Q: The target is a heavy-metal-associated domain-containing protein from Staphylococcus, possibly just one domain of it, and the binder is a nanobody.

Target sequence: METKVIFVAGLNTAKQAEALTKDLLNIIGVHQVHVDSHNSSIQVTFTTPANLNNIEKEIYDRGYTIIF

Starting design: ELQLVESGGGLVQAGGSLTVSCAASGRTVSDFAMGWSRQAPGKERELVAGINGLDETYYADSVKGRFTISRDNAKNTLYLQMNSLKPEDTAMYYCAAGESRWRAPGLLEAYDYWGQGTQVTVSG

Folding the sequences together gives this model.
Amino acid sequence: METKVIFVAGLNTAKQAEALTKDLLNIIGVHQVHVDSHNSSIQVTFTTPANLNNIEKEIYDRGYTIIF
Amino acid sequence: ELQLVESGGGLVQAGGSLTVSCAASGRTVSDFAMGWSRQAPGKERELVAGINGLDETYYADSVKGRFTISRDNAKNTLYLQMNSLKPEDTAMYYCAAGESRWRAPGLLEAYDYWGQGTQVTVSG
Repeated sequence: METKVIFVAGLNTAKQAEALTKDLLNIIGVHQVHVDSHNSSIQVTFTTPANLNNIEKEIYDRGYTIIF
Repeated sequence: ELQLVESGGGLVQAGGSLTVSCAASGRTVSDFAMGWSRQAPGKERELVAGINGLDETYYADSVKGRFTISRDNAKNTLYLQMNSLKPEDTAMYYCAAGESRWRAPGLLEAYDYWGQGTQVTVSG
């Protein structure tokens, strides 16, 4: 089980944080999501089959820029 | 497990050209944001160029117009073509990979895996 923090551009509102939390929790293998719209960060806890490529793809598809 | 092995470094005269290569194994370069950094003696590591899985590119201002990053997915290899080389380009050049292909290519913090480096020395 891994926990990673992902920093993004464009994440500024509580509505975005709520929507993103729901979308990421739908990914098979994602167990916890904490989105901080003040710091523009996304903390995810996951196991296989989830990985940073498929998690970050979902973030990218919603129009956010992945910084690291 | 991802392994990155750089090659192609050497001694070149100022104004000359050189291509360095990074052979990847264990995993596919198209799954990563890929990059090149360099470090000269007594200086901090500098990200020189990056390319992500979307073919978005980054170049440091010091190398724009002279260096070109490219990726060959069939050969699982990253390249840096260096033209119009200057003595200040002398450094150890490191291949880098960030765990996700979706990352913006222009920040050192995005890169998680590093090769051993290949020395480029520009004389003259």

How does the nanobody sit?

A: Every structure and outcome here is a computed prediction, with no binding measurements behind it. Numbering is sequential along each chain, not by an antibody scheme.

The nanobody's CDR3 loop makes most of the contacts. On the target's helical surface, binder Ser100, Trp102 and Arg103 gather around target Glu56, and binder Glu99 rests on target Leu52. Binder Asp31, Glu99 and Arg101 make backbone hydrogen bonds to target Asn53. Along the target's strand, binder Ala104 pairs with Ile66 and binder Glu109 meets Phe68. From CDR2, Leu54 reaches target Tyr60.

Q: In CDR3, Ser100 touches and hydrogen-bonds to target Glu56, while Ala110 grazes target Ile67 and Phe68. Does Ser100→Tyr + Ala110→Trp improve complementarity?

A: No, predicted binding is far worse, and the mutant has no reliable pose. Two large rings may crowd the interface, though their effects cannot be separated. The starting design remains the incumbent, the best so far and the basis for the next mutant.

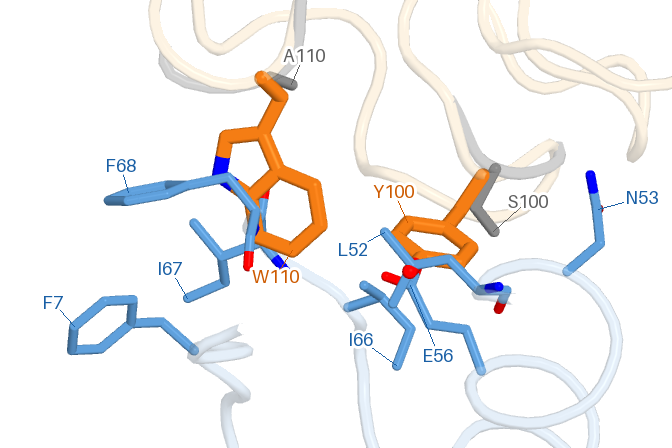
Ser100→Tyr + Ala110→Trp overlaid on the earlier pose near target Glu56, Ile67 and Phe68, with old side chains gray, new ones orange and target residues blue. Each close-up shows one of several predicted models, with close polar atoms joined by dashes; only those that persist from model to model count as bonds in the text.

Q: Binder Arg101's backbone bonds to target Asn53. Its neighbor Trp102 hydrogen-bonds to that residue's backbone and side chain, and lies across target Asn53, Glu56, Lys57 and Tyr60. Does Arg101→Ile + Trp102→Met do anything to binding?

A: Yes, it greatly weakens modelled binding, leaving the placement uncertain. Methionine lacks tryptophan's broad ring and hydrogen-bond donor, a plausible cause, but isoleucine may contribute.

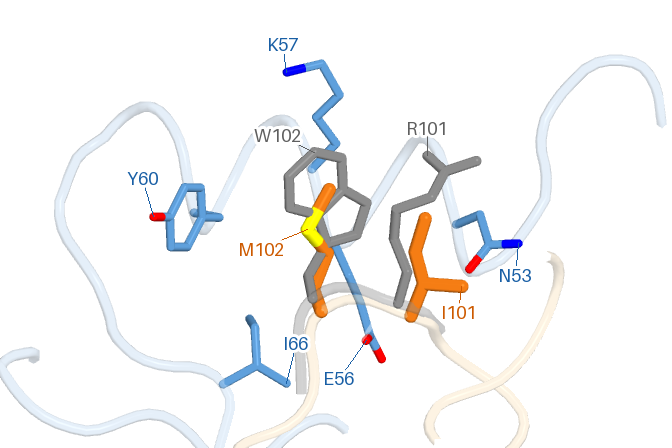
Arg101→Ile + Trp102→Met beside target Asn53, Glu56, Lys57 and Tyr60.

Q: Arg103 in CDR3 forms a salt bridge with target Glu56 and leans on target Ile66 and Phe68. Is Arg103→Leu harmful or helpful?

A: Harmful, by the prediction, and no dependable pose emerges. Leucine offers a nonpolar surface but no charge, so the lost salt bridge probably matters.

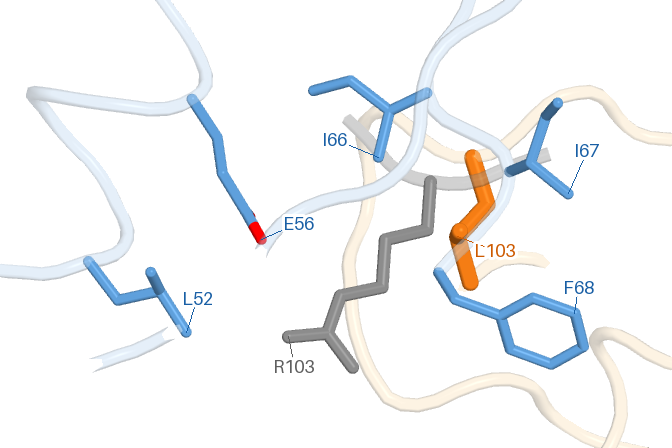
Arg103→Leu with target Glu56, Ile66 and Phe68.

Q: Ala104 in CDR3 shares a backbone-to-backbone hydrogen bond with target Ile66. Does Ala104→Gln improve the fit?

A: No, predicted binding is about the same, so alanine stays. Glutamine keeps the bond and also touches target Thr65. A main-chain bond presumably depends little on which of these side chains is present.

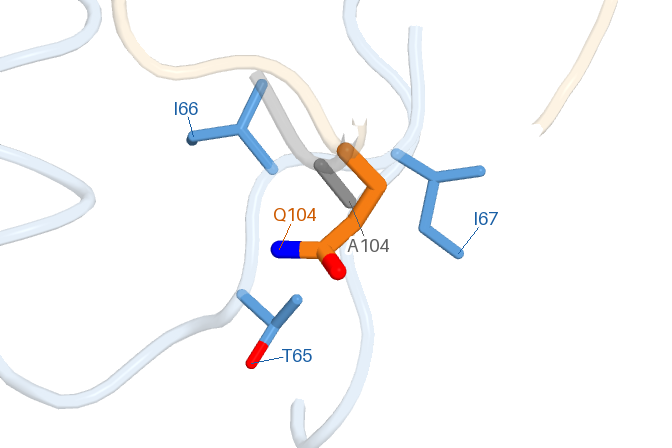
Ala104→Gln alongside target Thr65, Ile66 and Ile67.

Q: Does Ser100→His, replacing the serine that bonds to target Glu56, affect binding at all?

A: Yes, computed binding drops sharply, and the new contacts are unclear. Histidine can form hydrogen bonds too, which suggests its ring is too bulky or poorly angled here.

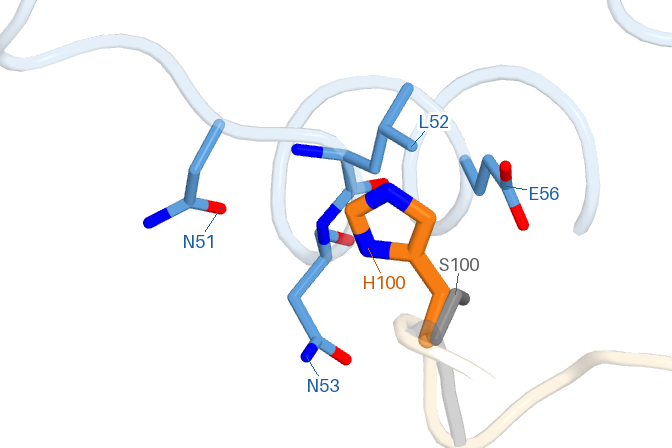
Ser100→His overlaid on the earlier pose near target Leu52, Asn53 and Glu56.

Q: Ser100→Arg + Arg103→Ser swaps the residues that give target Glu56 a hydrogen bond and a salt bridge. Does that harm or help the complex?

A: It is predicted to do great harm, with no settled pose. The loop keeps its net charge, so where the small hydroxyl and long cation sit appears to matter.

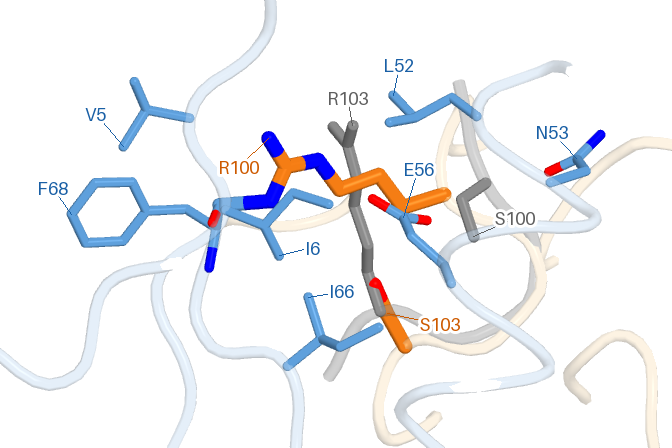
Ser100→Arg + Arg103→Ser with target Leu52, Glu56, Ile66 and Phe68.

Q: Does Ser100→Leu, putting a hydrocarbon in place of the hydroxyl beside target Glu56, improve complementarity?

A: No, expected binding is much worse, and the nanobody cannot be placed with confidence. Leucine is larger and has no side-chain hydrogen bond to offer; either could explain the loss.

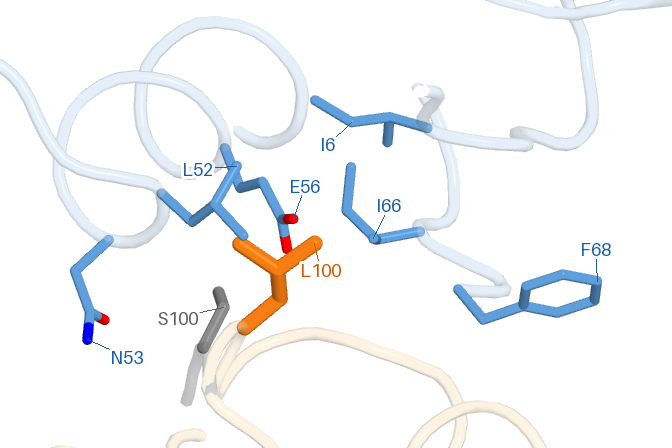
Ser100→Leu overlaid on the earlier pose near target Leu52, Asn53 and Glu56.

Q: Binder Trp102 spans target Asn53, Glu56, Lys57 and Tyr60. Does Trp102→Ser change binding?

A: Yes, it severely weakens predicted binding and yields no trustworthy pose. This single mutation points to tryptophan itself: serine is probably too short to cover the helix or make the same bonds to target Asn53.

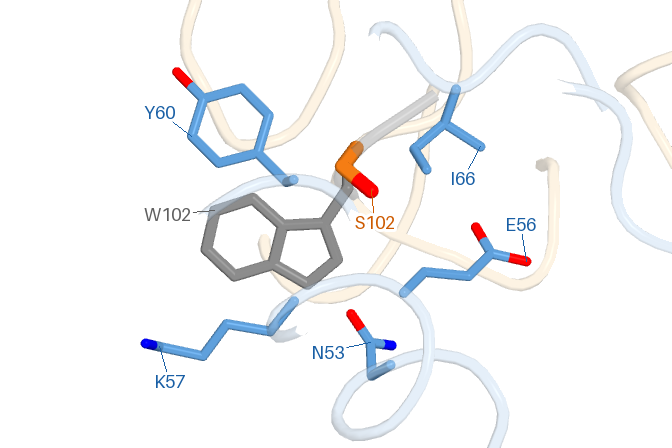
Trp102→Ser overlaid on the earlier pose against target Asn53, Glu56, Lys57 and Tyr60.

Q: Arg101→Lys + Trp102→Val replaces two residues bonded to target Asn53. Harmful or helpful?

A: Harmful in the model, with the contacts unresolved. Lysine preserves the charge, making the lost ring the likelier cause, though that is not isolated. The contacts do not explain why this drop is milder than with Trp102→Ser.

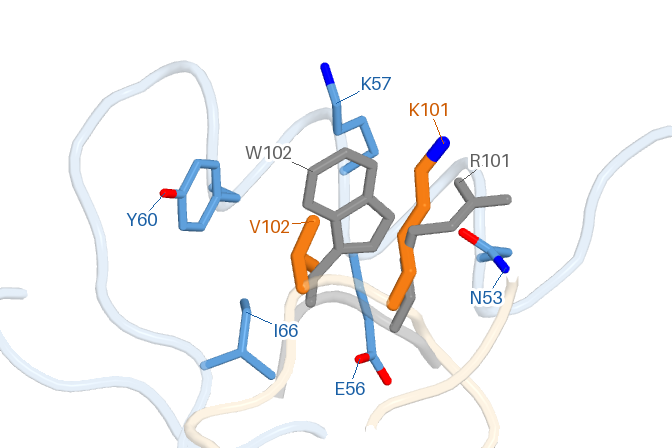
Arg101→Lys + Trp102→Val near target Asn53, Glu56, Lys57 and Tyr60.

Q: Binder Arg103 links target Glu56 with target Ile66 and Phe68. Does Arg103→Trp make a better match?

A: No, computed binding is far worse, without a convincing pose. Like leucine, tryptophan cannot form the salt bridge, and its rigid bulk may be an added burden.

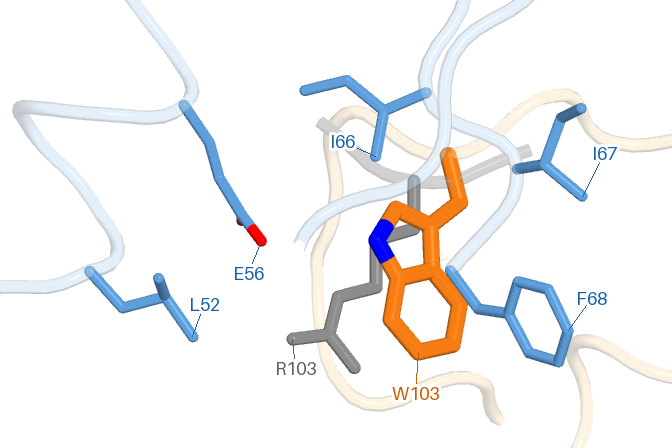
Arg103→Trp beside target Glu56, Ile66 and Phe68.

Q: Leu54 in CDR2 rests against target Tyr60. Does Leu54→Met do anything to binding?

A: Yes, it greatly strengthens predicted binding, and this mutant becomes the incumbent. Methionine touches the same tyrosine, so no new partner explains the gain. Its flexible chain and polarizable sulfur may fit the aromatic ring better than branched leucine.

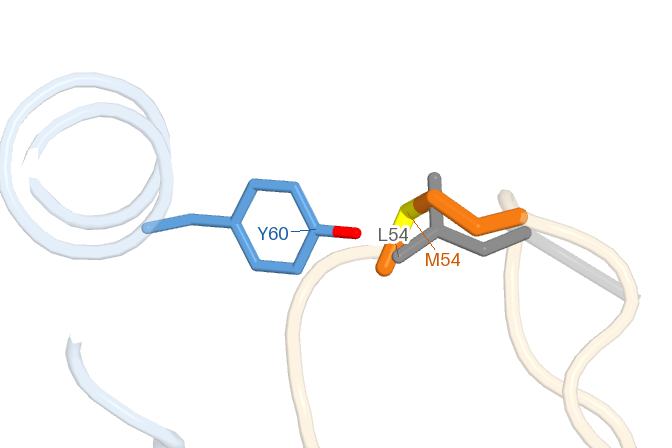
Leu54→Met next to target Tyr60.

Q: Is Met54→Lys, at that same contact with target Tyr60, harmful or helpful?

A: Harmful to modelled binding, so Met54 stays. Lysine still lies against the tyrosine. Both side chains are long and flexible, which suggests this spot prefers an uncharged one, perhaps because partly burying a charge is costly.

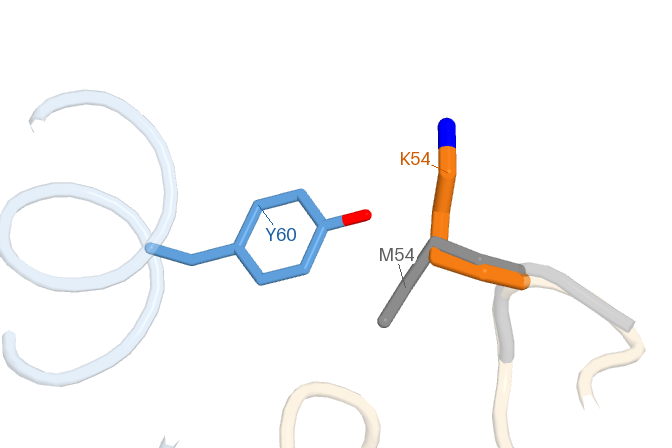
Met54→Lys next to target Tyr60.

Q: The incumbent's Ser100 still bonds to target Glu56. Does Ser100→Phe improve the interface?

A: No, predicted binding falls steeply, and no clear arrangement emerges. Phenylalanine removes the hydroxyl and adds a ring where space seems limited.

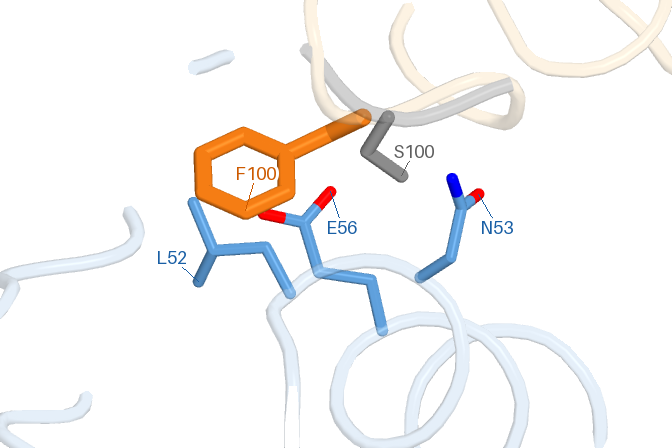
Ser100→Phe overlaid on the earlier pose near target Leu52, Asn53 and Glu56.

Q: In the incumbent, Trp102 covers the same helical patch but bonds to target Asn53 only at its backbone, and Ser100 holds target Glu56. Does Ser100→Lys + Trp102→Arg have any effect?

A: Yes, expected binding is much weaker, and the pose is uncertain. Positive charges near a glutamate apparently cannot make up for the original shapes, though each mutation's share is unknown.

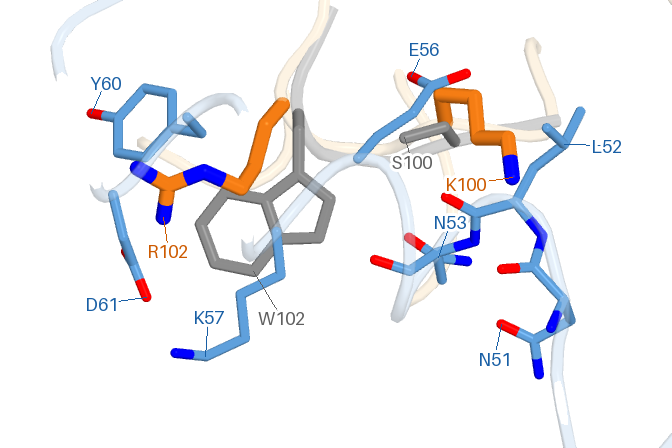
Ser100→Lys + Trp102→Arg overlaid on the earlier pose near target Asn53, Glu56, Tyr60 and Asp61.

Q: Binder Met54 touches target Tyr60, while Arg103 now pairs with target Glu56 and rests on target Phe68. Does Met54→Tyr + Arg103→Pro hurt or help?

A: It hurts badly in the prediction, with no reliable placement. Proline removes the charge and may distort CDR3, so tyrosine at binder position 54 cannot be judged separately.

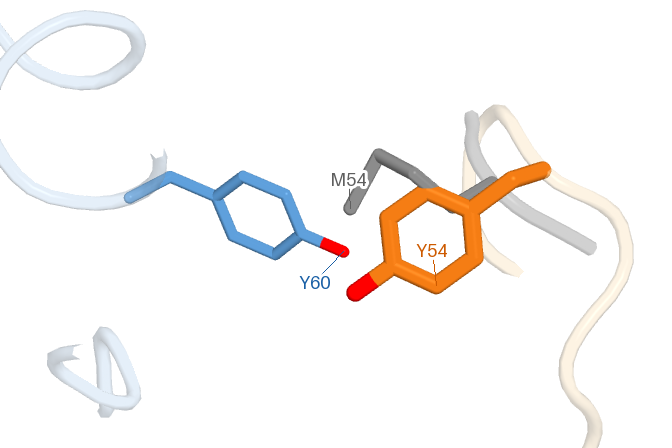
Met54→Tyr overlaid on the earlier pose beside target Tyr60.

Q: Binder Ser100 bonds to target Glu56, and Ala110 only brushes target Ile67 and Phe68. Does Ser100→Lys + Ala110→Ile improve complementarity?

A: No, modelled binding is far worse, and the new contacts cannot be read reliably. Lysine is the likelier cause, given how other large side chains fare at binder position 100, but isoleucine's effect is not isolated.

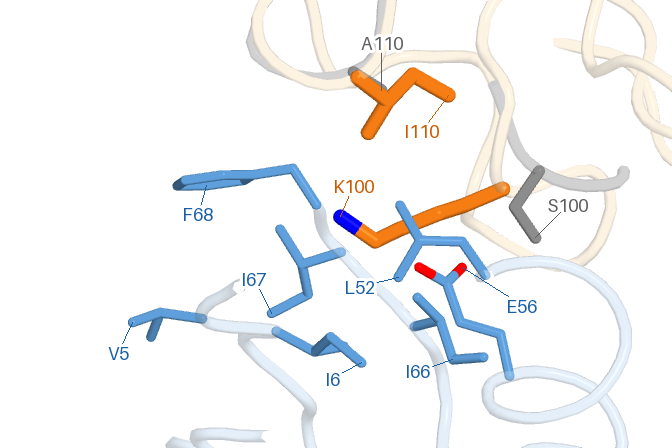
Ser100→Lys + Ala110→Ile overlaid on the earlier pose near target Glu56, Ile67 and Phe68.

Q: Leu107 in the incumbent's CDR3 lies against target Ile67. Does Leu107→His do anything to binding?

A: Yes, predicted binding improves, and His107 joins Met54 in the new incumbent. Histidine keeps the same partner, so the contacts leave the gain unexplained. A flat, more polar ring might suit a partly exposed position.

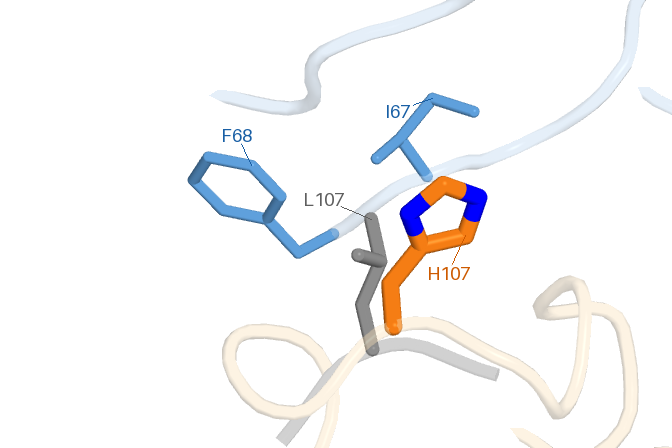
Leu107→His with target Ile67 and Phe68.

Q: Ser100 touches and bonds to target Glu56, while Asp112, also in CDR3, has no lasting target contact. Is Ser100→Thr + Asp112→Thr harmful or helpful?

A: Helpful to computed binding, and both mutations are kept. Thr100 retains serine's contacts and adds one with target Leu52. Binder Trp102 regains its bond to the side chain of target Asn53, while binder Asp31, Glu99 and Arg101 lose their backbone bonds to that residue. Threonine keeps the hydroxyl and adds only a methyl, which may fit where larger groups do not. Removing the charge at binder position 112 could also help, so the credit belongs to the pair.

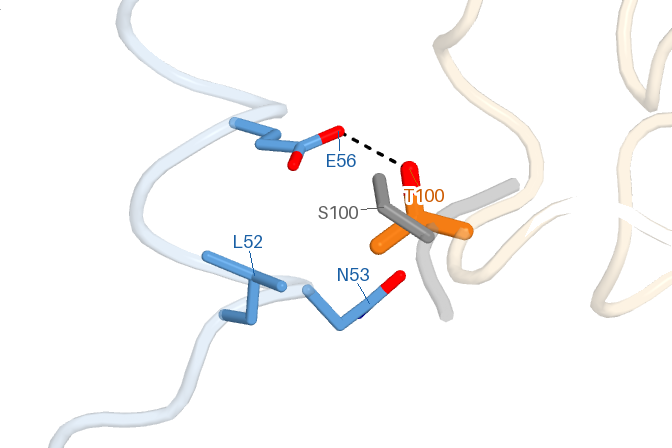
Ser100→Thr beside target Leu52, Asn53 and Glu56.

Q: Which design is best overall?

A: The one carrying Leu54→Met + Ser100→Thr + Leu107→His + Asp112→Thr. It is predicted to bind far better than the starting design. Its interface is modelled with confidence and includes a hydrogen bond from the binder's own Glu56, in CDR2, to target Tyr60.

Final design: ELQLVESGGGLVQAGGSLTVSCAASGRTVSDFAMGWSRQAPGKERELVAGINGMDETYYADSVKGRFTISRDNAKNTLYLQMNSLKPEDTAMYYCAAGETRWRAPGHLEAYTYWGQGTQVTVSG

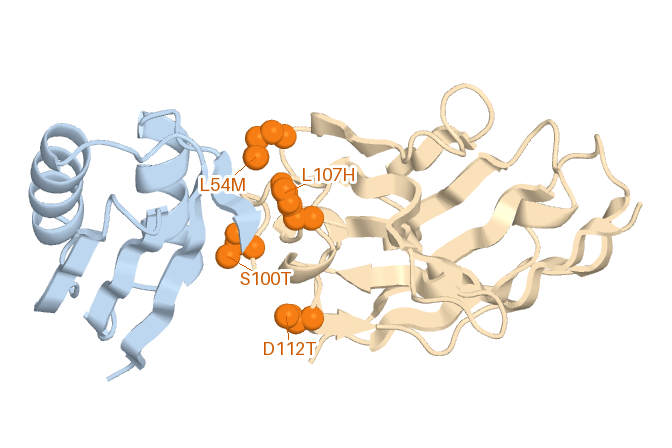
The whole final complex, with the target pale blue, the binder pale orange and the side chains that differ from the start as orange spheres.

Q: What does this target want from a binder?

A: The predictions favor a CDR3 core built around target Glu56. That means a small hydroxyl side chain at binder position 100 for the hydrogen bond, tryptophan at 102 to cover the helix and bond to target Asn53, and arginine at 103 for the salt bridge.

Around that core, they favor methionine over leucine or lysine at binder position 54, against target Tyr60, and histidine over leucine at 107, against target Ile67. Binder position 104 pairs with target Ile66 through its backbone and accepts either alanine or glutamine. Threonine at 112 is supported only together with Thr100.

The predictions argue against bulky or positively charged side chains at binder position 100, giving up the ring at 102, and removing or relocating the charge at 103.